The target is a NIPSNAP domain-containing protein from Bacillales.

Target sequence: MIYRRKTYRILPEKYEEFNRFFHQYLLPNQRKHGAKLVGRWVTENRDEIVAIWEYQDMRHYEEIEEKIRRDDLHSQAQQRRQELGELVIESRQDFMTATGTYHGARRGKP

Starting nanobody, numbered sequentially along the chain: AVQLQASGGGFVQPGGSLRLSCAASGFTPILEMMGWFRQAPGKEREFVSAIDLDFGSTYYADSVKGRFTISRDNSKNTVYLQMNSLRAEDTATYYCAAAGQFNLGNLTRMDYWGQGTQVTVSS

Here is the predicted structure of the unmutated complex.
């Protein structure tokens, strides 16, 4: 398993617009092609968003990304992003591996 | 590491067109941005164009807006610069560059650089 951490620095007043854009255009395309979202969070001041995605390995990530880029939702997202203007000031990504096995407190299995 | 290979330079008459290519290899999934810079003899390297690899947003220096178009191949790690209406002042060595971070406030911050390809615009 590998994990992709995507980090955005945004204008706080653009948080609602960027979050709607994510849910309307980015997340559906990701889910359609098998990407697994571990979680997505925003900081208290709404100036930074972090998402963590899980993949089997780098090849699995690359295969999903290729499918996403060929999807009509990707072209629609690019057009919509241009219409929204500046939403994101900075972005970066990192690929990470687990430091160990941890119990999932929210799994709820008795 | 990431390696960048630029190609497509050459001689062209004023008003002509060229298309530059930059192929990325190595651990390319970390890339957030790719772009083009140029340097004429005796001058400092200057920004030409960049593309955000997530959303496909494109950026251009004022001197090339409307004449140059940056694009990306969806199935390969290749970025193109279509240069139309070329002028003598476009003569330079063109460098492909890439970064692991997109920053709208500084489009010139690059982590990886290719070797240049020469573009010469002359009668």
């Amino acid at each position: 398993m590998i994990y992709r951490r995507k980090t955005y620095r945004i204008l706080p007043e653009k948080y609602e617009e960027f979050n709607r854009f994510f849910h309307q255009y980015l997340l559906p395309n990701q889910r359609k092609h098998g990407a697994k979202l571990v979680g997505r969070w925003v900081t208290e001041n709404r100036d930074e968003i972090v998402a963590i995605w899980e993949y089997q390995d780098m090849r699995h990530y690359e295969e999903i990304e290729e499918k996403i880029r060929r999807d009509d939702l990707h072209s629609q997202a690019q057009q919509r992003r241009q219409e929204l203007g500046e939403l994101v000031i900075e972005s970066r990504q990192d690929f990470m591996t687990a430091t160990g096995t941890y119990h999932g407190a929210r799994r709820g299995k008795p | 590491a990431v390696q960048l290979q630029a190609s497509g330079g050459g001689f062209v008459q004023p008003g002509g067109s060229l298309r530059l290519s930059c192929a990325a290899s190595g651990f390319t999934p970390i890339l957030e941005m790719m772009g083009w810079f140029r340097q004429a003899p005796g001058k400092e390297r200057e920004f030409v164009s960049a593309i955000d690899l997530d959303f496909g947003s494109t950026y251009y220096a004022d001197s090339v807006k409307g004449r140059f178009t940056i694009s990306r191949d969806n199935s390969k790690n290749t970025v193109y610069l279509q240069m139309n209406s070329l002028r003598a002042e476009d003569t330079a060595t063109y460098y492909c560059a890439a970064a692991g971070q997109f920053n709208l406030g500084n489009l010139t911050r690059m982590d990886y650089w290719g070797q240049g390809t020469q573009v010469t615009v002359s009668s």

All structures and binding effects described here were computed, and none were measured.

Trial 1, N103R in CDR3, was predicted to be beneficial relative to the starting design and became the running best. N103 had rested against target E90 and hydrogen-bonded to it. Arginine kept the packing and formed a salt bridge instead, so the gain probably came from giving that carboxylate a positively charged partner.

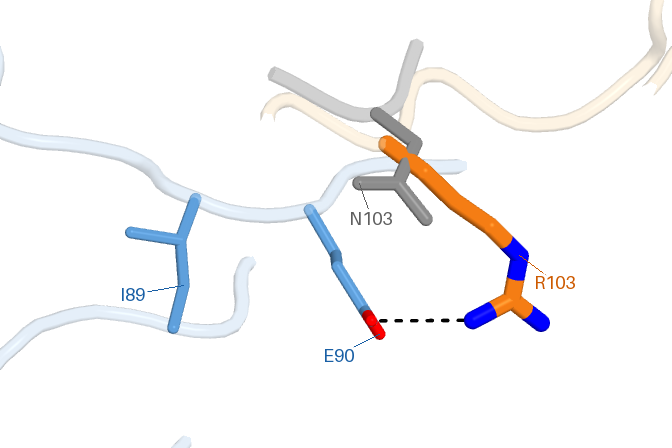
N103R beside target I89 and E90, with the old side chain in gray, the new one in orange and target residues in blue. The close-ups each come from a single predicted structure, whose polar contacts are dashed; the text counts only contacts that most of the models share.

Trial 2 combined M33R in CDR1 with D54E in CDR2, and predicted affinity fell. Position 33 had no lasting contact with the target as either residue. E54 preserved the aspartate's salt bridge to target K6 and hydrogen bond to target Y8, and added packing against Y8. Next door, binder F55 traded target F18 and V88 for L26 and a backbone hydrogen bond to Q78. The longer acid may have displaced the loop, but its effect could not be separated from that of M33R.

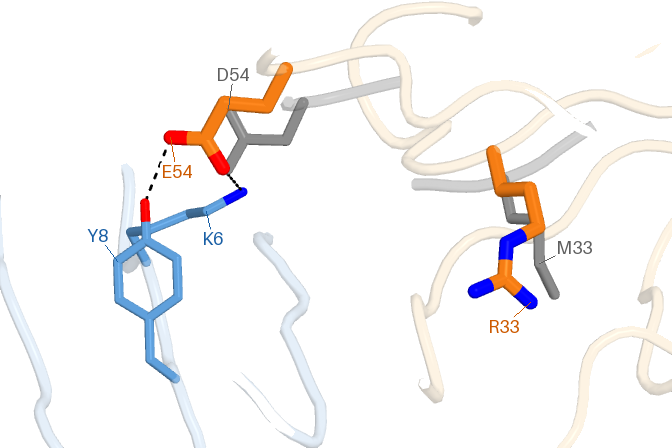
D54E and M33R, shown with target K6 and Y8.

Trial 3, I30M in CDR1, was predicted to be neutral and was not kept. I30 had leaned on target F95, whereas methionine only grazed F95 and Q93, and binder P29 lost contact with target Y61. A little less packing here was apparently tolerable.

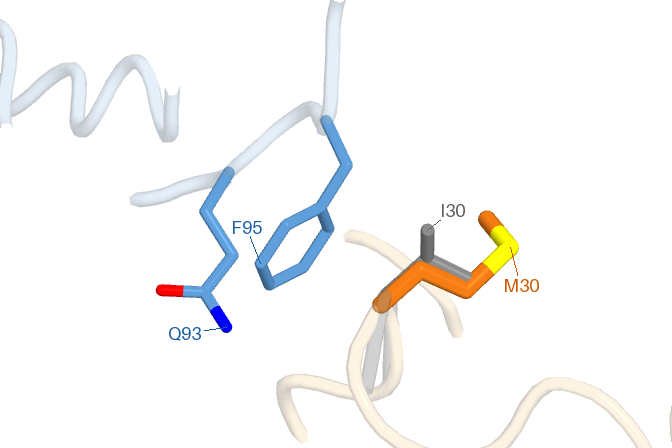
I30M near target Q93 and F95.

In trial 4, E32D in CDR1 was computed to be strongly unfavorable. E32 had formed a salt bridge with target K6, hydrogen-bonded to target S91 and lain along S91 and R92. Aspartate still reached K6, but exchanged the other contacts for a hydrogen bond to the R92 backbone. The charge was unchanged, which suggested that glutamate's extra methylene was needed to engage the lysine and the strand together.

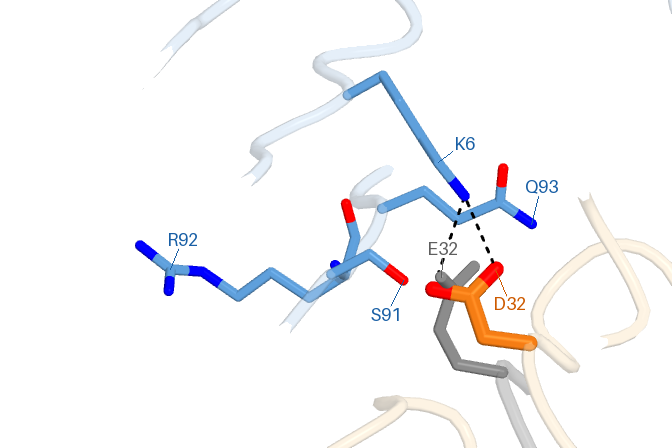
E32D with target K6, S91, R92 and Q93.

Trial 5 tested E32W, and predicted affinity fell sharply. The variant could not be placed reliably on the target, so its contacts were unknown. A bulky, uncharged indole cannot form a salt bridge with target K6, and it may also have been too large for the site.

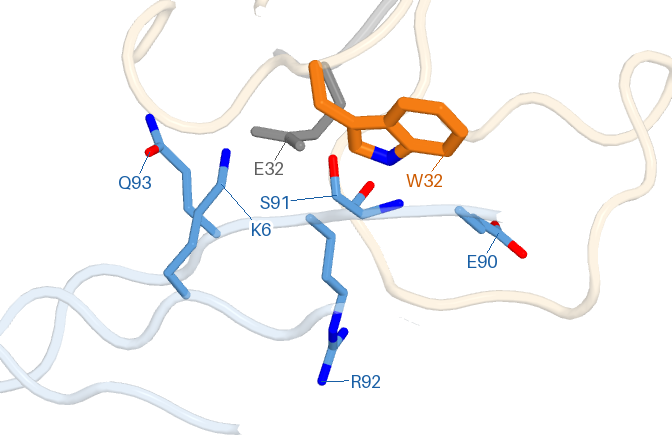
E32W with target K6 and the stretch from E90 to Q93.

Y59W in CDR2, trial 6, left predicted affinity about where it was, and the running best stood. Y59 had only brushed target E86, and tryptophan found no consistent partner. Binder F55 lost contact with target V88 at no evident cost.

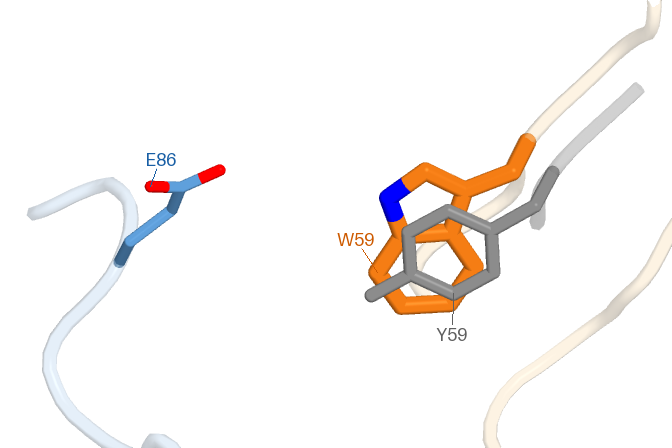
Y59W near target E86.

Trial 7 paired Y59H with L104F in CDR3 and was predicted to be highly deleterious. No dependable binding geometry emerged. L104 had nestled against target E86 and I89, with its backbone hydrogen-bonded to that of I89. A rigid ring might have disrupted this pairing, and the tolerance of Y59W made L104F the likelier cause, although neither mutation was tested alone.

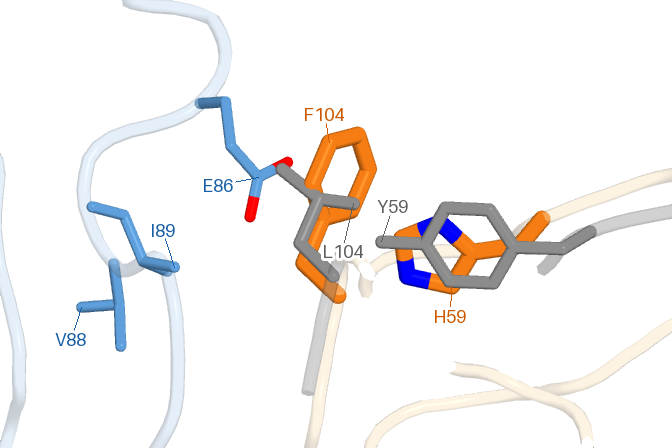
L104F and Y59H, shown with target E86, V88 and I89.

Trial 8, F55S in CDR2, was computed to be neutral and was not carried forward. F55 had sat against target Y8, F18, R81 and V88, and serine retained only R81. Removing a ring from such a hydrophobic patch would ordinarily be costly, and the contacts did not explain why it was tolerated.

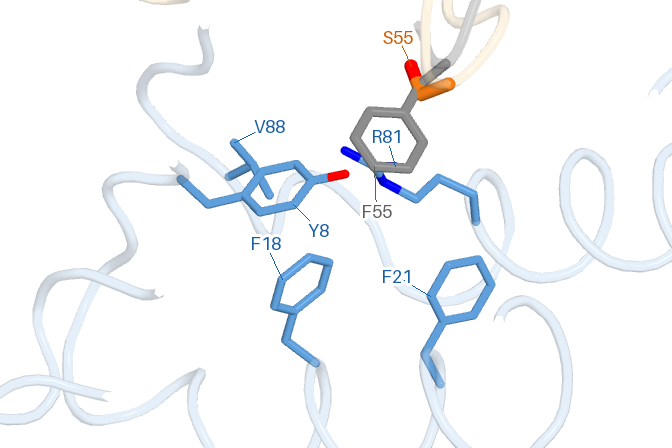
F55S among target Y8, F18, F21, R81 and V88.

Trial 9 introduced R109K in CDR3, with essentially no change in predicted affinity, so R109 stayed. Neither side chain engaged the target persistently, and the positive charge was conserved.

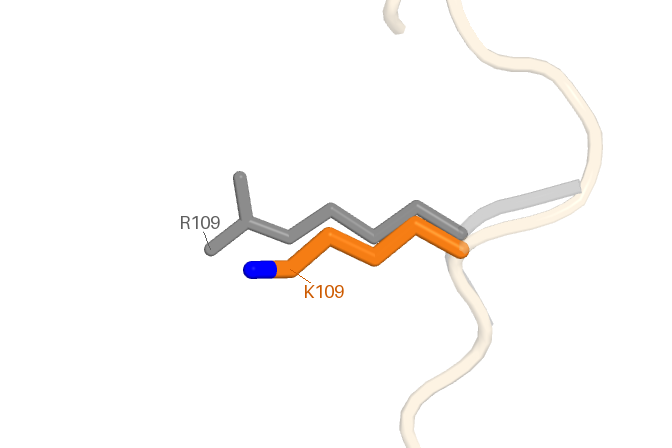
R109K, with no target residue close enough to be drawn.

In trial 10, F27H in CDR1 together with F55W was predicted to be deleterious. F27 had covered target M58 and F95, and the more polar histidine held on to neither. W55 remained well engaged, touching target F18, F21, R81, L87 and V88 and hydrogen-bonding to the G85 backbone, though it left Y8. The lost hydrophobic contact at position 27 was a plausible cause, but the larger ring at 55 could also have contributed.

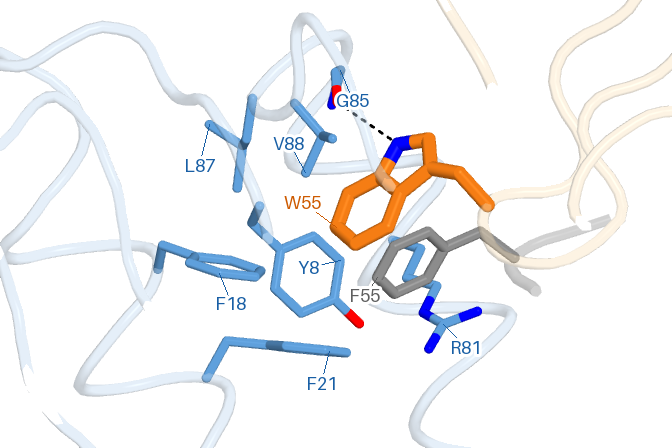
F55W among target Y8, F18, F21, R81, G85, L87 and V88.

Trial 11 combined I30R with F102Y in CDR3 and was computed to be unfavorable. R30 lay against target F95, as isoleucine had. Y102 kept the main-chain hydrogen bond to target S91 and the packing against E90, but lost the phenylalanine's contact with I89. Both mutations made a hydrophobic side chain more polar, and this trial could not apportion the loss.

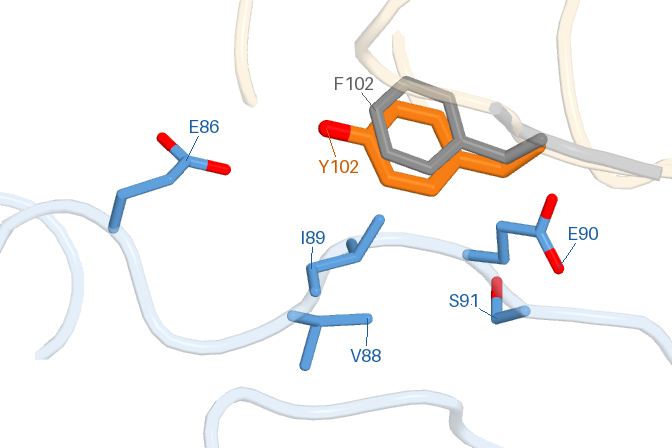
F102Y with target E86 and the stretch from V88 to S91.

With F27N and F102Y in trial 12, predicted affinity dropped steeply. The modelled complex was too uncertain to interpret. A small, polar asparagine would be a poor substitute for a ring on target M58 and F95, but the accompanying F102Y prevented assigning the drop to position 27.

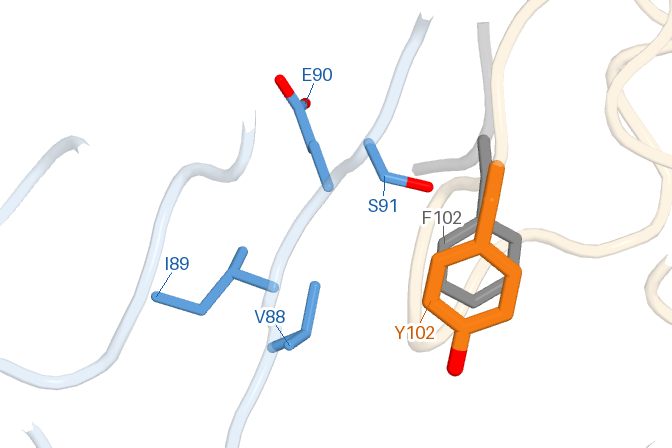
F102Y beside target V88, I89, E90 and S91.

Trial 13, E32H, was predicted to be strongly deleterious and gave no trustworthy arrangement of the two chains. Histidine can form hydrogen bonds, but it lacks the negative charge that paired with target K6, and its ring probably fitted poorly along target S91 and R92.

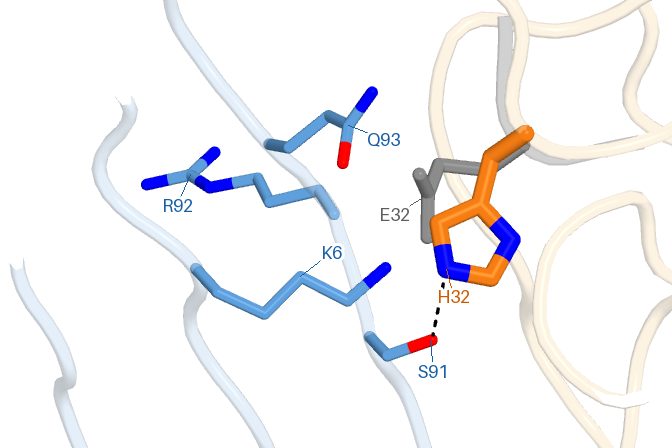
E32H with target K6, S91, R92 and Q93.

In trial 14, P29K in CDR1 lowered predicted affinity. Lysine kept the backbone hydrogen bond to target Q93 and the contacts with M58 and F95, but not the one with Y61. That contact had also disappeared in the neutral I30M variant, so it was unlikely to be the whole explanation. A long, charged side chain may simply have suited this hydrophobic patch poorly.

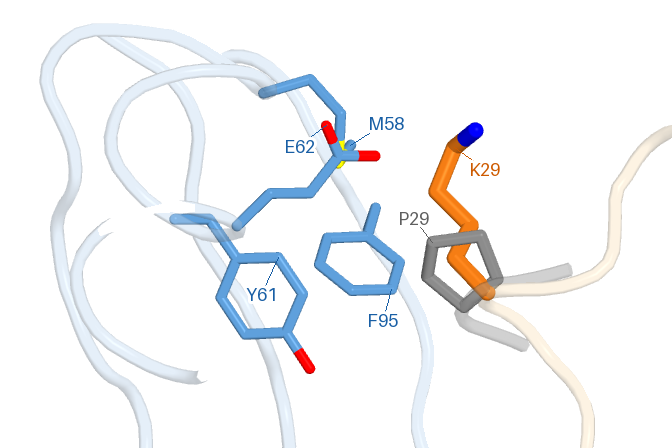
P29K facing target M58, Y61, E62 and F95.

Trial 15, E32I, was computed to be unfavorable, though less severely than the other replacements of E32. Isoleucine touched target Q93 and gave up the contacts with K6, S91 and R92. CDR2 changed too, with binder D54 losing its hydrogen bond to target Y8 and binder F55 leaving target F18 and V88. Taken together, the variants suggested that position 32 needed both the charge and the reach of glutamate.

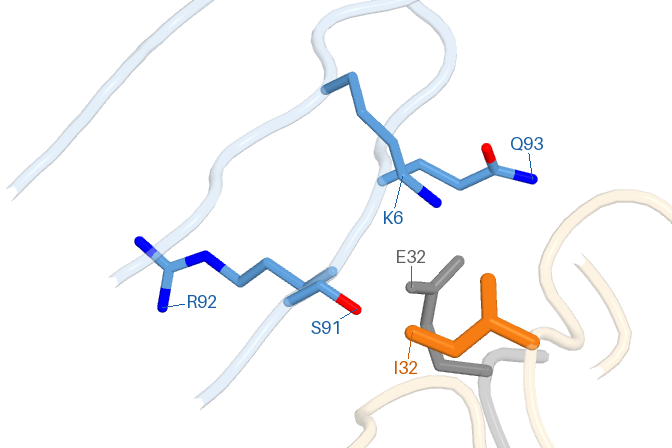
E32I with target K6, S91, R92 and Q93.

Predicted affinity fell with I30D in trial 16. Aspartate only skimmed target Q93 and F95, much as methionine had without penalty. The difference therefore probably lay in the chemistry, since a carboxylate is costly to desolvate beside an aromatic ring and might have been repelled by nearby target D94.

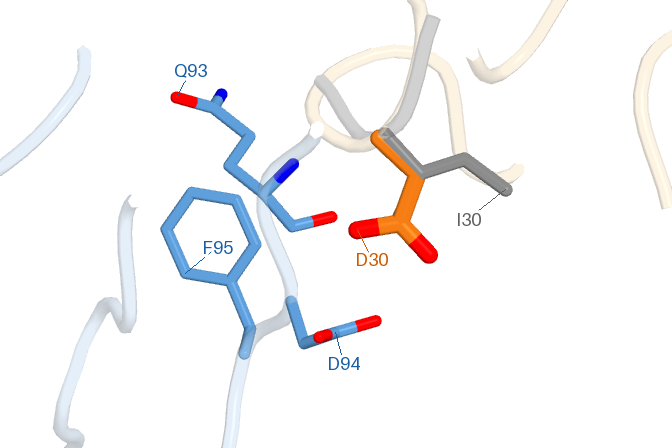
I30D near target Q93, D94 and F95.

Trial 17 tested F102Y alone, and it was predicted to be highly deleterious. The backbone hydrogen bond to target S91 survived, but the packing shifted from target I89 and E90 to S91, and binder P29 lost target Y61. The added hydroxyl may have been hard to accommodate where the phenyl ring had sat. This mutation could thus have accounted for the losses in trials 11 and 12, although it was unclear why the pairing with I30R was milder.

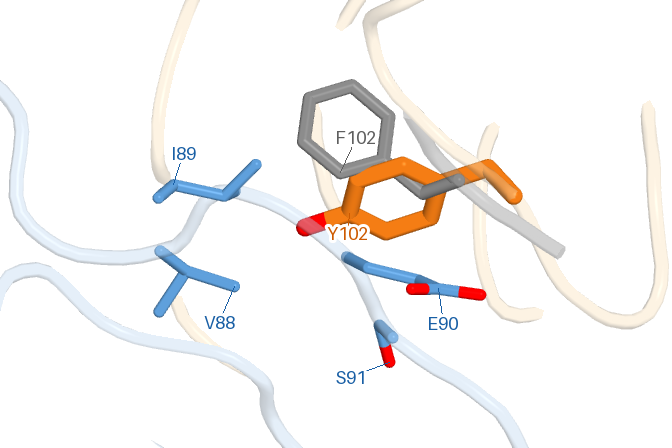
F102Y along target V88, I89, E90 and S91.

In trial 18, D52Y in CDR2 raised predicted affinity substantially and joined N103R in the running best. D52 had made no stable contact with the target. Tyrosine reached target V88 and S91, packing against both and hydrogen-bonding to S91. Binder D54 also gained packing against target Y8, as did binder F102 against target V88. The ring probably filled unused space against the strand and helped its neighbors settle.

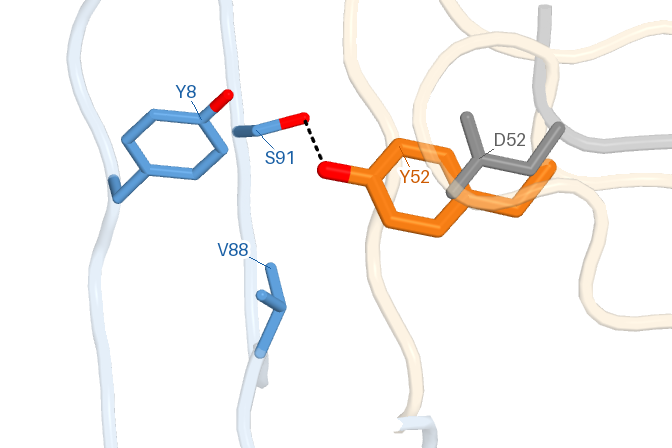
D52Y with target Y8, V88 and S91.

Trial 19 added P29A and the CDR3 mutation G100R to that design, and the pair was predicted to be beneficial and was kept. A29 retained the backbone hydrogen bond to target Q93 and contact with F95, while giving up M58 and Y61. G100 had made only glancing contact with target S91 to Q93, whereas arginine formed a salt bridge with target D94. It also brought a like charge near target R92, and binder Q101 stopped packing against that residue. The salt bridge plausibly outweighed these costs, but neither mutation was isolated.

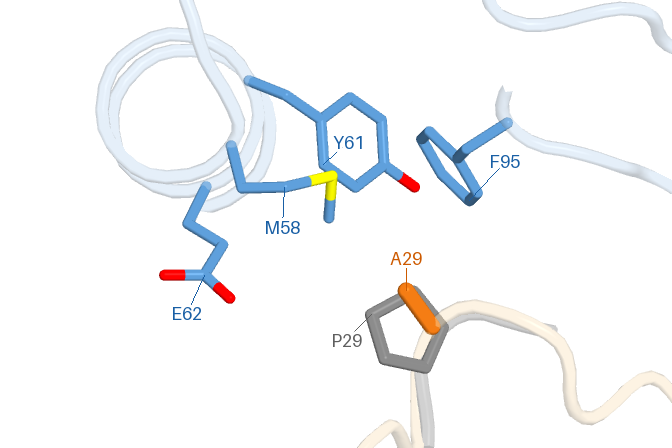
P29A facing target M58, Y61, E62 and F95.

The best design overall carried P29A, D52Y, G100R and N103R. It was predicted to bind far better than the starting nanobody, with a confidently modelled interface.

Final sequence: AVQLQASGGGFVQPGGSLRLSCAASGFTAILEMMGWFRQAPGKEREFVSAIYLDFGSTYYADSVKGRFTISRDNSKNTVYLQMNSLRAEDTATYYCAAARQFRLGNLTRMDYWGQGTQVTVSS

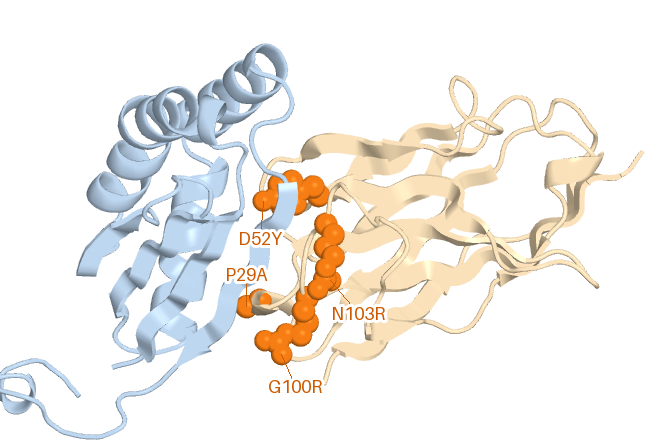
The final complex, with the target in pale blue, the binder in pale orange and the side chains changed by P29A, D52Y, G100R and N103R as orange spheres.

The predictions favored a binder that gripped the target strand from I89 to F95, using backbone hydrogen bonds from binder positions 104, 102 and 29 to target I89, S91 and Q93, respectively. The clearest side-chain preferences were glutamate at 32 to reach target K6 and S91, phenylalanine at 102 against target V88 to E90, and tyrosine at 52 against target V88 and S91. Arginine was favored at 103 beside target E90, although only its packing, and not its salt bridge, persisted in the final model. Arginine at 100, facing target D94, was supported only together with alanine at 29.

Less directly, the paired trials favored keeping binder F27 on target M58 and F95, binder D54 at target K6 and Y8, and binder L104 on target E86 and I89. Position 30 did best with a hydrophobic side chain, while 55, 59 and 109 each tolerated the replacement tested alone. The changes to avoid, according to the predictions, were shortening or neutralizing E32, adding a hydroxyl to F102, and placing lysine at 29 or aspartate at 30 beside the target's F95 patch.